# Designing a minibinder for a Streptomyces oxidoreductase

The target is an NAD(P)-dependent oxidoreductase from an unclassified Streptomyces, possibly just one domain of it.

Target sequence: MQPFFDVIGSRTWRLGERPEQTNIVKILGNHLIACAIQSLGEAVSLAEGAGVDSGQFVELLTSTLFPGAVYAGYGSMIAERRYQPAGFTTILGRKDLHLALDAATDHDTPLPIGQLLHAVFDQAIADGHGADDWAVIAEQQPRRPPTAKDRDRGIGQPG

Starting binder sequence: NGDYEILSWINPIPGVYVLFATVHRKSSGTIILKAFETKDKSKKKQAEKIEQLAEEAIEDIEAND

Computed backbone of the complex, before any changes:
């Protein structure tokens, strides 16, 4: 399997003439990733509840409708319930989400999904998942029974 | 030099890293962003690649003068 960018190489964009345009691109990229994680968590949860294997579900969709590292990578993490080592922590995710909500206020542009995600990140941190990869927010959804491997990773513990 | 500002960041996506470098030339206000995806986990090599992307962006700005 070839890395996507190894085939394409680097890409170049002209963003405009103000430094805040770069900051907005960065902030919104992270916001879209967080939205993808939340939606994947919801979809995986529902698929499991309906008797669809979550690993197969993710493989099917990311091989067809959603090719790309974000959906395939986070989908795989969520299906496998693998949140360590963290590529990007839940604590950092909440910080970046707050930046997106601030930018929304500054530009009079509401982010309703962002408001929902803030509560989700607050809960994940209160649950002790601050140092896990931010994909761990998917664990707030109902999930399949934990396996021995999940329990070795600290998933599905009582309480 | 002092006419260019560089902002860079990395998105660590599971299985890959997306490296971003932007260069802002203050005198013209021009901003160019370059992006590169890699599987290389080495922070040293990632930083070297970001520096290379920034240098290429400066060259692009100056080539369009």

All structures and binding outcomes here come from computation, and none has been measured.

## The binder's strands and the target's surface

The first candidate puts Leu33Val and Glu37Trp into the binder's third strand. The starting design has no reliably modelled position on the target, so neither old residue has known partners. What is the verdict? Unfavorable: predicted binding is weaker. The candidate also fails to settle into place, leaving no contacts to explain why.

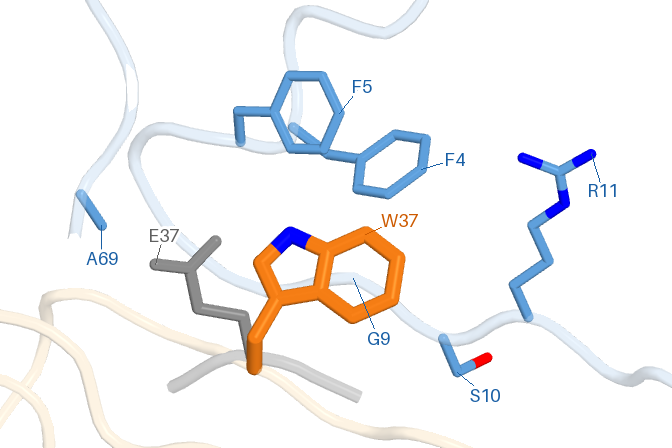
Glu37Trp near target Phe5, Ser10 and Arg11, with the old side chain gray, the new one orange and target residues blue. Here and below, any dashes link polar atoms that lie close in one sampled model; a bond that most other predictions lack is treated as absent in the text.

Do His24Arg in the binder's second strand and Lys49Ile in its helix, again at positions with no known partners, hurt binding? No, they are predicted to help, and both are kept. The binder now has a credible placement, with Arg24 against target Pro19 and Ile49 against target Phe5. Arginine's long stem and isoleucine's hydrocarbon branches both suit such nonpolar rings, so either could be responsible.

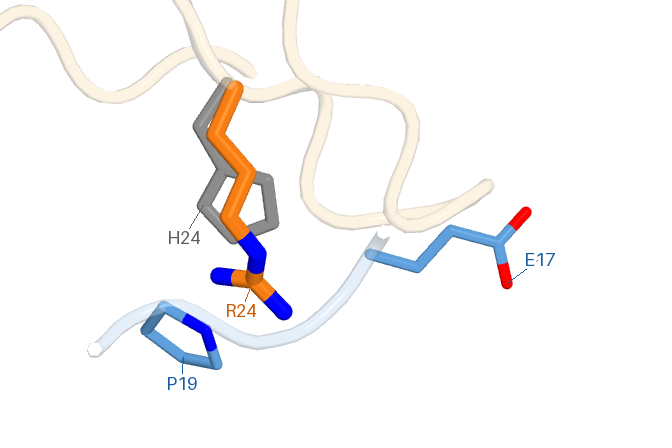
His24Arg with target Glu17 and Pro19.

In the best design so far, first-strand Ile13 rests on target Ala69, Val70 and Tyr74, while Leu53 in the binder's helix grazes target Ser10. What do Ile13Val and Leu53Met do to affinity? They reduce it in the prediction, and the placement becomes uncertain. Valine is one carbon shorter and may underfill that hydrophobic patch, though the methionine could also be at fault.

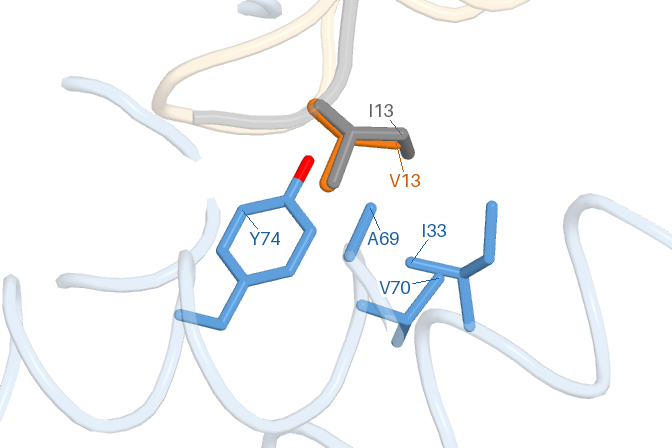
Ile13Val with target Ile33, Ala69, Val70 and Tyr74.

Also in the first strand, binder Leu7 lies against target Thr22 and Asn23, and binder Pro12 against target Gly87. Would Leu7Val with Pro12Leu hurt the binder's grip? Yes, the pair is expected to weaken it, and no dependable arrangement emerges. Valine may be too short to reach the target helix, and replacing proline frees a previously constrained backbone.

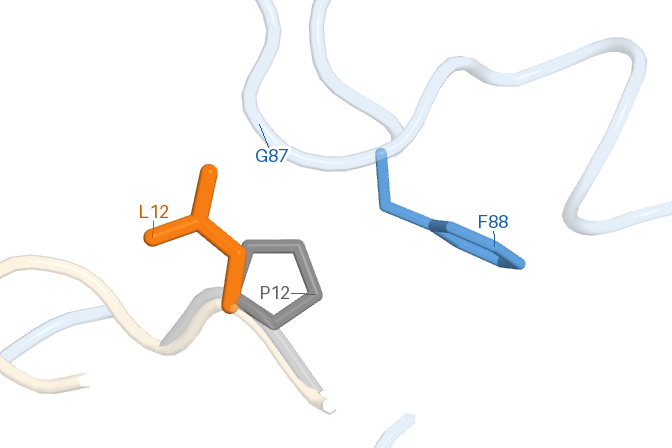
Pro12Leu with target Gly87 and Phe88.

Binder Thr22, in the second strand, touches the target's own Thr22, and third-strand Phe36 covers target Gly9 and Ser10. How does a candidate with Thr22Ser and Phe36Val compare with the best design so far? It outperforms it by a wide predicted margin, and both mutations carry forward. Ser22 keeps the contact and adds a hydrogen bond to target Thr22, on which binder Trp9 now also packs. Val36 touches only Ser10. Smaller side chains may let the two surfaces sit closer together.

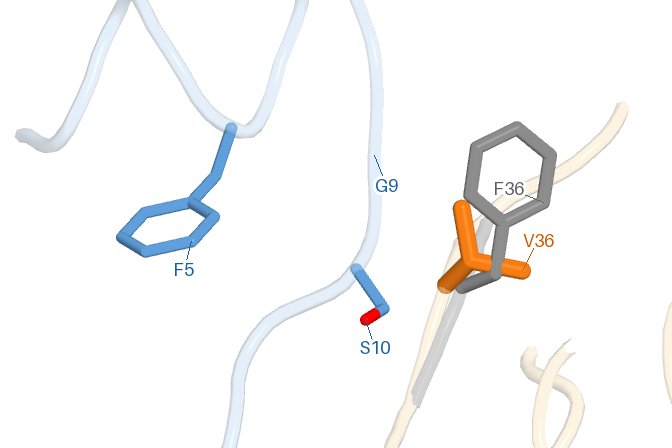
Phe36Val with target Phe5, Gly9 and Ser10.

## The binder's loop and the paired strands

The binder's loop residue Pro14 nestles against target Gly73, Tyr74 and Met77, Ser22 has its hydrogen bond, and Asp60 in the helix brushes target Thr12. What is the verdict on Pro14Phe, Ser22Asn and Asp60Gly together? Strongly unfavorable: predicted binding is much weaker, with no trustworthy placement. Two compact interface residues grow and a helix receives a flexible glycine, and any of these could be costly.

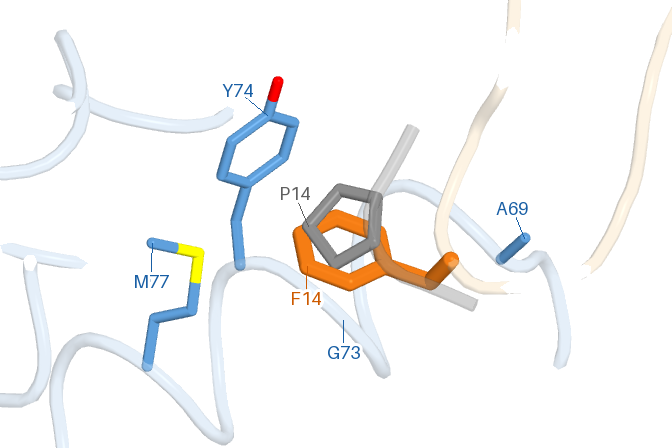
Pro14Phe with target Ala69, Gly73, Tyr74 and Met77.

Binder Arg24 leans on target Pro19. Binder Leu33 pairs backbone to backbone with target Trp13, joining the two proteins' strands, and packs on Trp13 and Leu15. Do Arg24Lys and Leu33Ile hurt binding? Yes, badly, according to the prediction, and the binder loses its defined position. Conservative swaps still change shape: lysine lacks arginine's flat tip, and isoleucine branches closer to the backbone, which may fit these partners poorly.

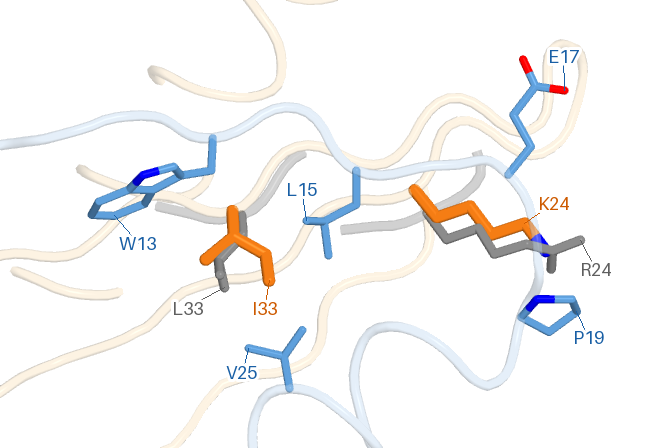
Leu33Ile and Arg24Lys with target Trp13, Leu15, Glu17 and Pro19.

In the binder's third strand, Gly29 skims target Gly16 and Glu17, and Val36 meets target Ser10. What do Gly29Ser and Val36Tyr do to affinity? They sharply reduce the predicted value. Yet contacts grow: Ser29 packs on Glu17, Tyr36 on Gly9 and Ser10, and binder Ile31 on target Arg18. Tyrosine restores the footprint of the earlier phenylalanine, suggesting that an aromatic ring is unwelcome here, although losing glycine's flexibility may matter too.

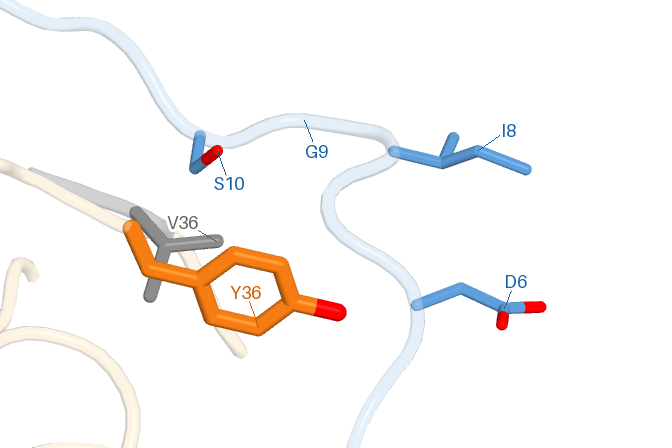
Val36Tyr with target Asp6, Ile8, Gly9 and Ser10.

Binder Leu7 now contacts just target Thr22, while Pro14 still sits on target Gly73, Tyr74 and Met77. Would Leu7Ala with Pro14Leu hurt the grip? Yes, modelled binding weakens. Ala7 hardly reaches Thr22, Leu14 misses Tyr74, and binder Thr30 loses a hydrogen bond to target Arg14. New packing of binder Ile13 on target Gly73 and binder Val16 on target Ala69 apparently cannot compensate.

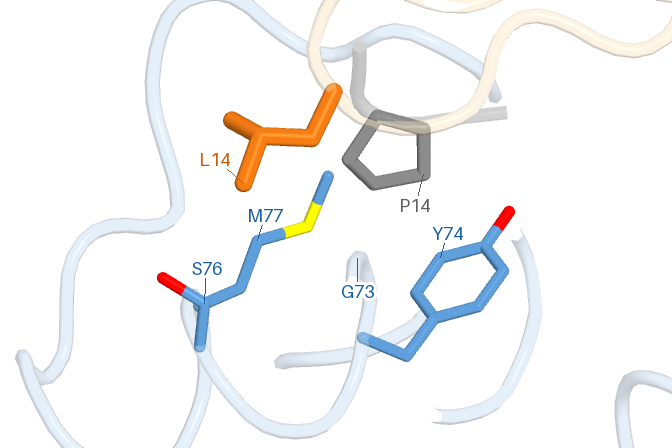
Pro14Leu with target Gly73, Tyr74, Ser76 and Met77.

Binder Pro12 rests on target Gly87, and Leu53 lightly touches target Ser10. How does the Pro12Ile and Leu53Ser candidate measure up? Its predicted affinity falls far short of the best design so far. Ile12 keeps Gly87, Ser53 has no lasting partner, and binder Ile31 picks up target Arg18. These small shifts hardly explain the loss, but serine might loosen the packing of the binder's own helix.

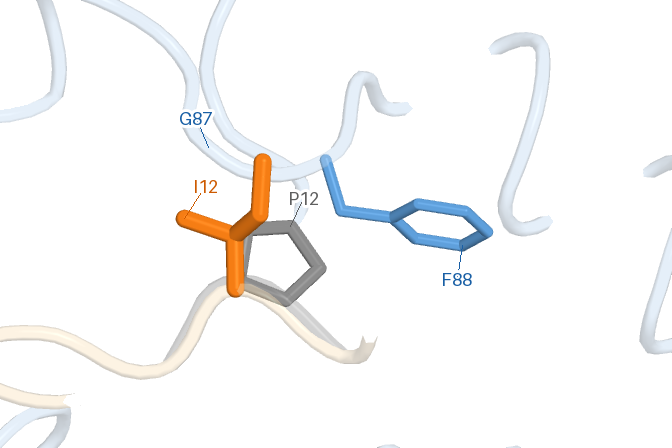
Pro12Ile with target Gly87 and Phe88.

What is the verdict on Pro14Val and Leu33Glu, which alter the binder's contact with the target's Gly73–Met77 stretch and its contact with target Trp13 and Leu15? Very unfavorable: computed binding is far weaker, and no clear placement survives. Glutamate would bring a charge against two hydrophobic side chains, a likely penalty, while valine cannot fix the loop's shape as proline does.

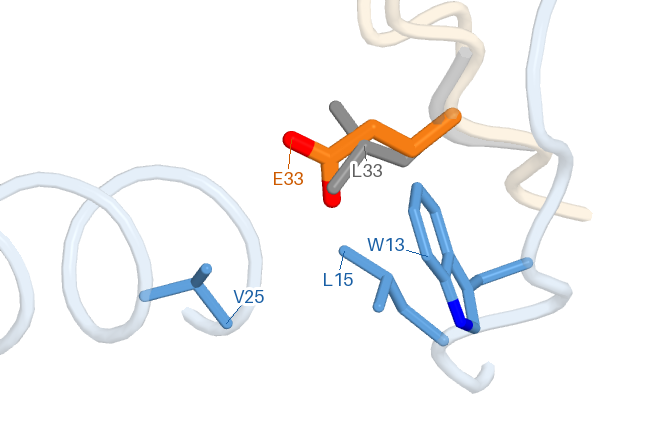
Leu33Glu, laid onto the earlier design's pose, with target Trp13, Leu15 and Val25.

Across the binder's three strands, Asn11 hydrogen-bonds to target Asn30, Ser22 does so to target Thr22, and Ile32 packs on target Arg14. Do Asn11Ile, Ser22Thr and Ile32Gln hurt binding? Yes, the predicted damage is large, and the binder's position is unresolved. Isoleucine has no side-chain group to hydrogen-bond with, threonine restores a possibly crowding methyl, and glutamine offers arginine's stem less hydrophobic surface. Their separate costs are unknown.

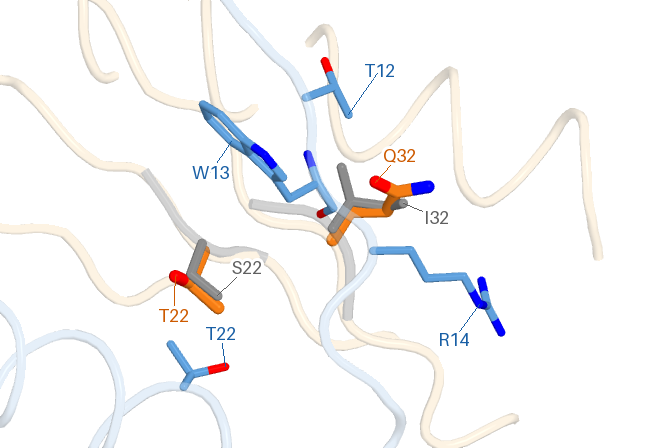
Ile32Gln and Ser22Thr with target Thr12, Trp13, Arg14 and Thr22.

## The binder's helix and the strands alongside it

Binder Asn11 has its bond to target Asn30, and Glu56 in the binder's helix grazes target Ser10. What do Asn11His and Glu56Asp do to affinity? They are predicted to cut it steeply. His11 keeps the hydrogen bond and packs on target Asn30 and Ile33, while Asp56 loses touch with the target. Binder Arg24 gains a hydrogen bond to the backbone of target Glu17, and Ile31 reaches target Arg18. The contacts do not explain the drop, and more of them need not mean a better design.

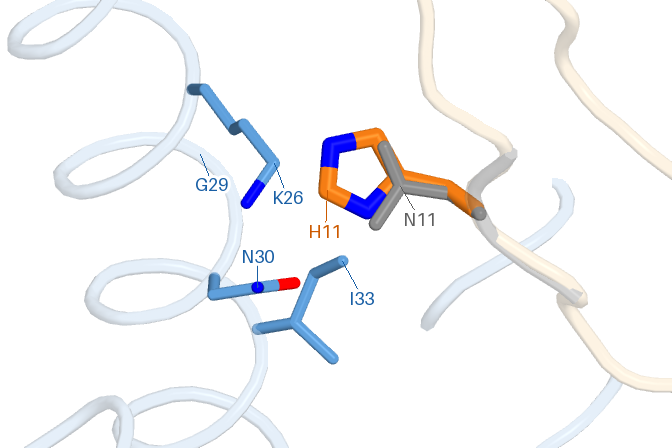
Asn11His with target Lys26, Gly29, Asn30 and Ile33.

Binder Ala35 pairs its backbone with target Arg11 and packs on target Trp13, while Asp60 just reaches target Thr12. Would Ala35Ser and Asp60Asn hurt the grip? Yes, predicted binding weakens. Ser35 keeps both interactions, Asn60 brushes Thr12 and Arg14, and binder Ile31 again meets target Arg18. Perhaps a hydroxyl suits the tryptophan ring less than a plain methyl does, or removing a negative charge near Arg14 costs some attraction.

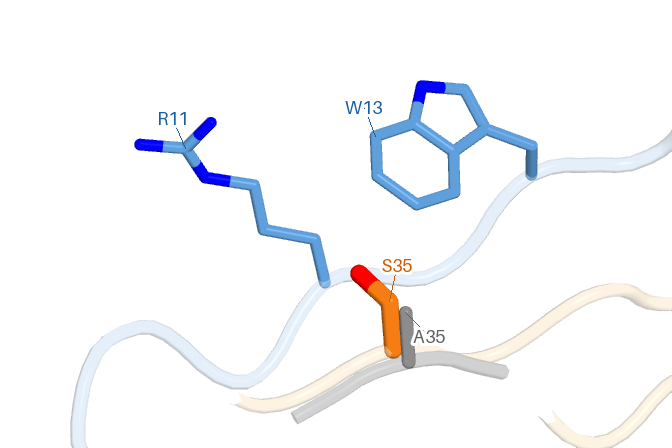
Ala35Ser with target Arg11 and Trp13.

Binder Leu7 packs on target Thr22, and Glu56 has only its faint contact with target Ser10. How does Leu7Lys with Glu56Asn compare? It outperforms the best design so far in predicted affinity, so both mutations stay. Lys7 still packs on Thr22, and Asn56 grazes target Val7. Lysine plausibly supplies the reach that valine and alanine lacked, plus a polar tip, though the charge removed at position 56 may contribute.

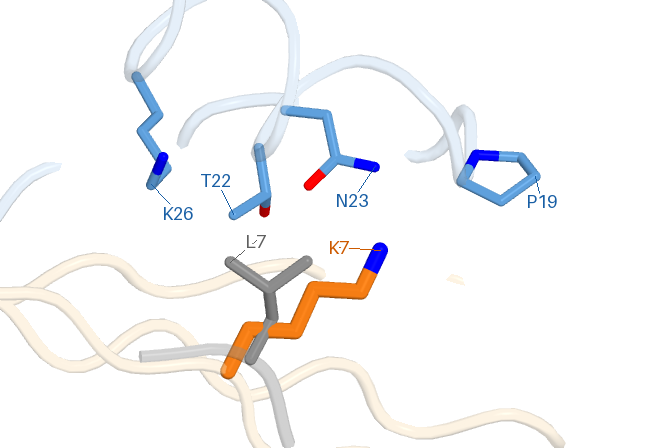
Leu7Lys with target Pro19, Thr22, Asn23 and Lys26.

Binder Pro12 contacts target Gly87, whereas Val18 in the second strand and Lys45 in the helix have no consistent target partner. What is the verdict on Pro12Gln, Val18Ile and Lys45Val? Favorable: predicted binding is stronger, and all three are retained. Gln12 keeps Gly87, Ile18 and Val45 stay off the interface, and binder Glu48 now packs on target Phe5. Position 12 evidently need not be proline. Polar glutamine may suit it better than leucine or isoleucine, or the benefit may arise within the binder's fold.

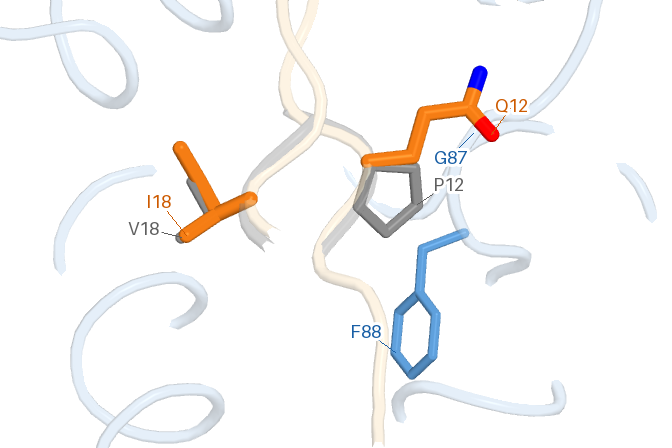
Pro12Gln and Val18Ile with target Gly87 and Phe88.

In this design, binder Lys7 packs on target Thr22 and hydrogen-bonds to target Asn23, while Ile13 covers target Ala69, Val70 and Tyr74. Do Lys7Glu and Ile13Met hurt binding? Yes, severely, in the model. Glu7 retains the packing but not the hydrogen bond. Met13 keeps all three partners, but neighboring Pro14 loses Tyr74, and binder Ile31 gains target Glu17. The charge reversal may be to blame, or flexible methionine may seat the loop less well.

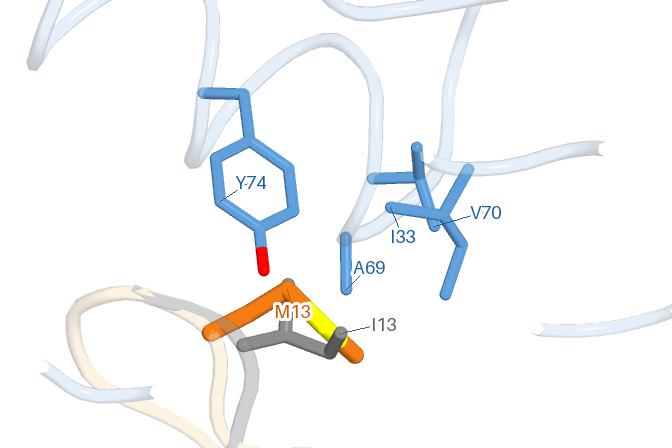
Ile13Met with target Ile33, Ala69, Val70 and Tyr74.

Binder Leu53 now packs on target Val7, and Asp65, at the binder's end, forms a salt bridge with target Arg14. What do Leu53Glu and Asp65Asn do to affinity? They lower it in the prediction. Glu53 only grazes target Ser10, and Asn65 has no steady partner. Binder Lys7 also loses its bond to target Asn23, and binder Gln52 leaves Val7. Giving up both a hydrophobic contact and a charge pair probably accounts for the decline.

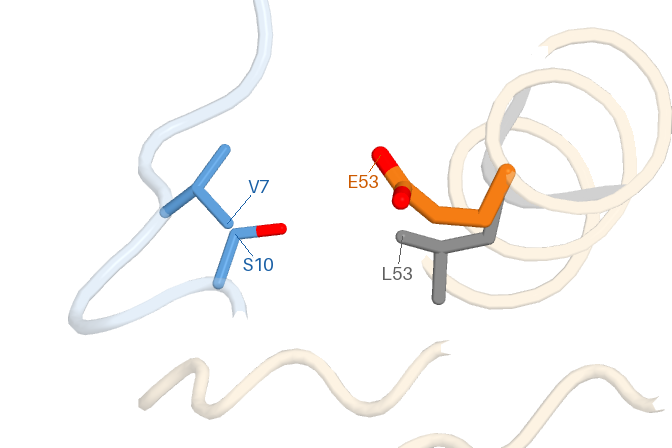
Leu53Glu with target Val7 and Ser10.

## The whole interface

The best design overall carries Leu7Lys, Pro12Gln, Val18Ile, Thr22Ser, His24Arg, Phe36Val, Lys45Val, Lys49Ile and Glu56Asn. Its predicted binding is far better than the starting design's, and its interface is modelled with confidence.

Final binder sequence: NGDYEIKSWINQIPGVYILFASVRRKSSGTIILKAVETKDKSKKVQAEIIEQLAENAIEDIEAND

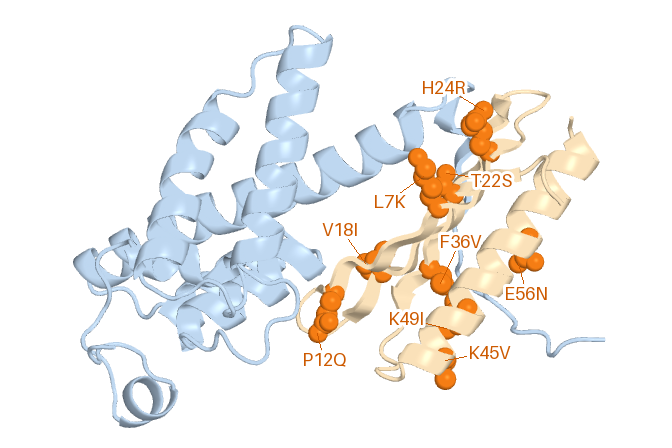
The final complex, with the target pale blue, the binder pale orange and side chains that differ from the start as orange spheres.

What does this target want from a binder? Every candidate combines mutations, so preferences at single positions remain inferences. The predictions favor a strand paired with the target's Arg11–Gly16 strand through the backbones of binder Ile31, Leu33 and Ala35. Along it, they favor leucine at 33 and alanine at 35 against target Trp13, isoleucine at 32 against target Arg14, and a compact valine at 36. Binder Thr30 and Lys34 add hydrogen bonds to target Arg14 and Thr12, and Asp65 supplies a negative charge for Arg14.

Facing the target's Thr22–Asn30 helix, the favored binder residues are a long lysine at 7, tryptophan at 9, and small hydrogen-bonding side chains in Asn11 and Ser22. Nearby, Arg24 rests on target Pro19. Binder Ile13 and Pro14 provide a firm nonpolar surface for the target's Ala69–Met77 helix, with Gln12 beside target Gly87. From the binder's helix, Glu48, Gln52 and Leu53 together cover target Phe4, Phe5 and Val7.

The predictions argue against aromatic bulk at binder position 36, anything larger than serine at 22, short or acidic residues at 7, and replacing Ile13, Pro14, Leu33 or Leu53, even with similar side chains. They favor a close fit at these positions over simply adding contacts.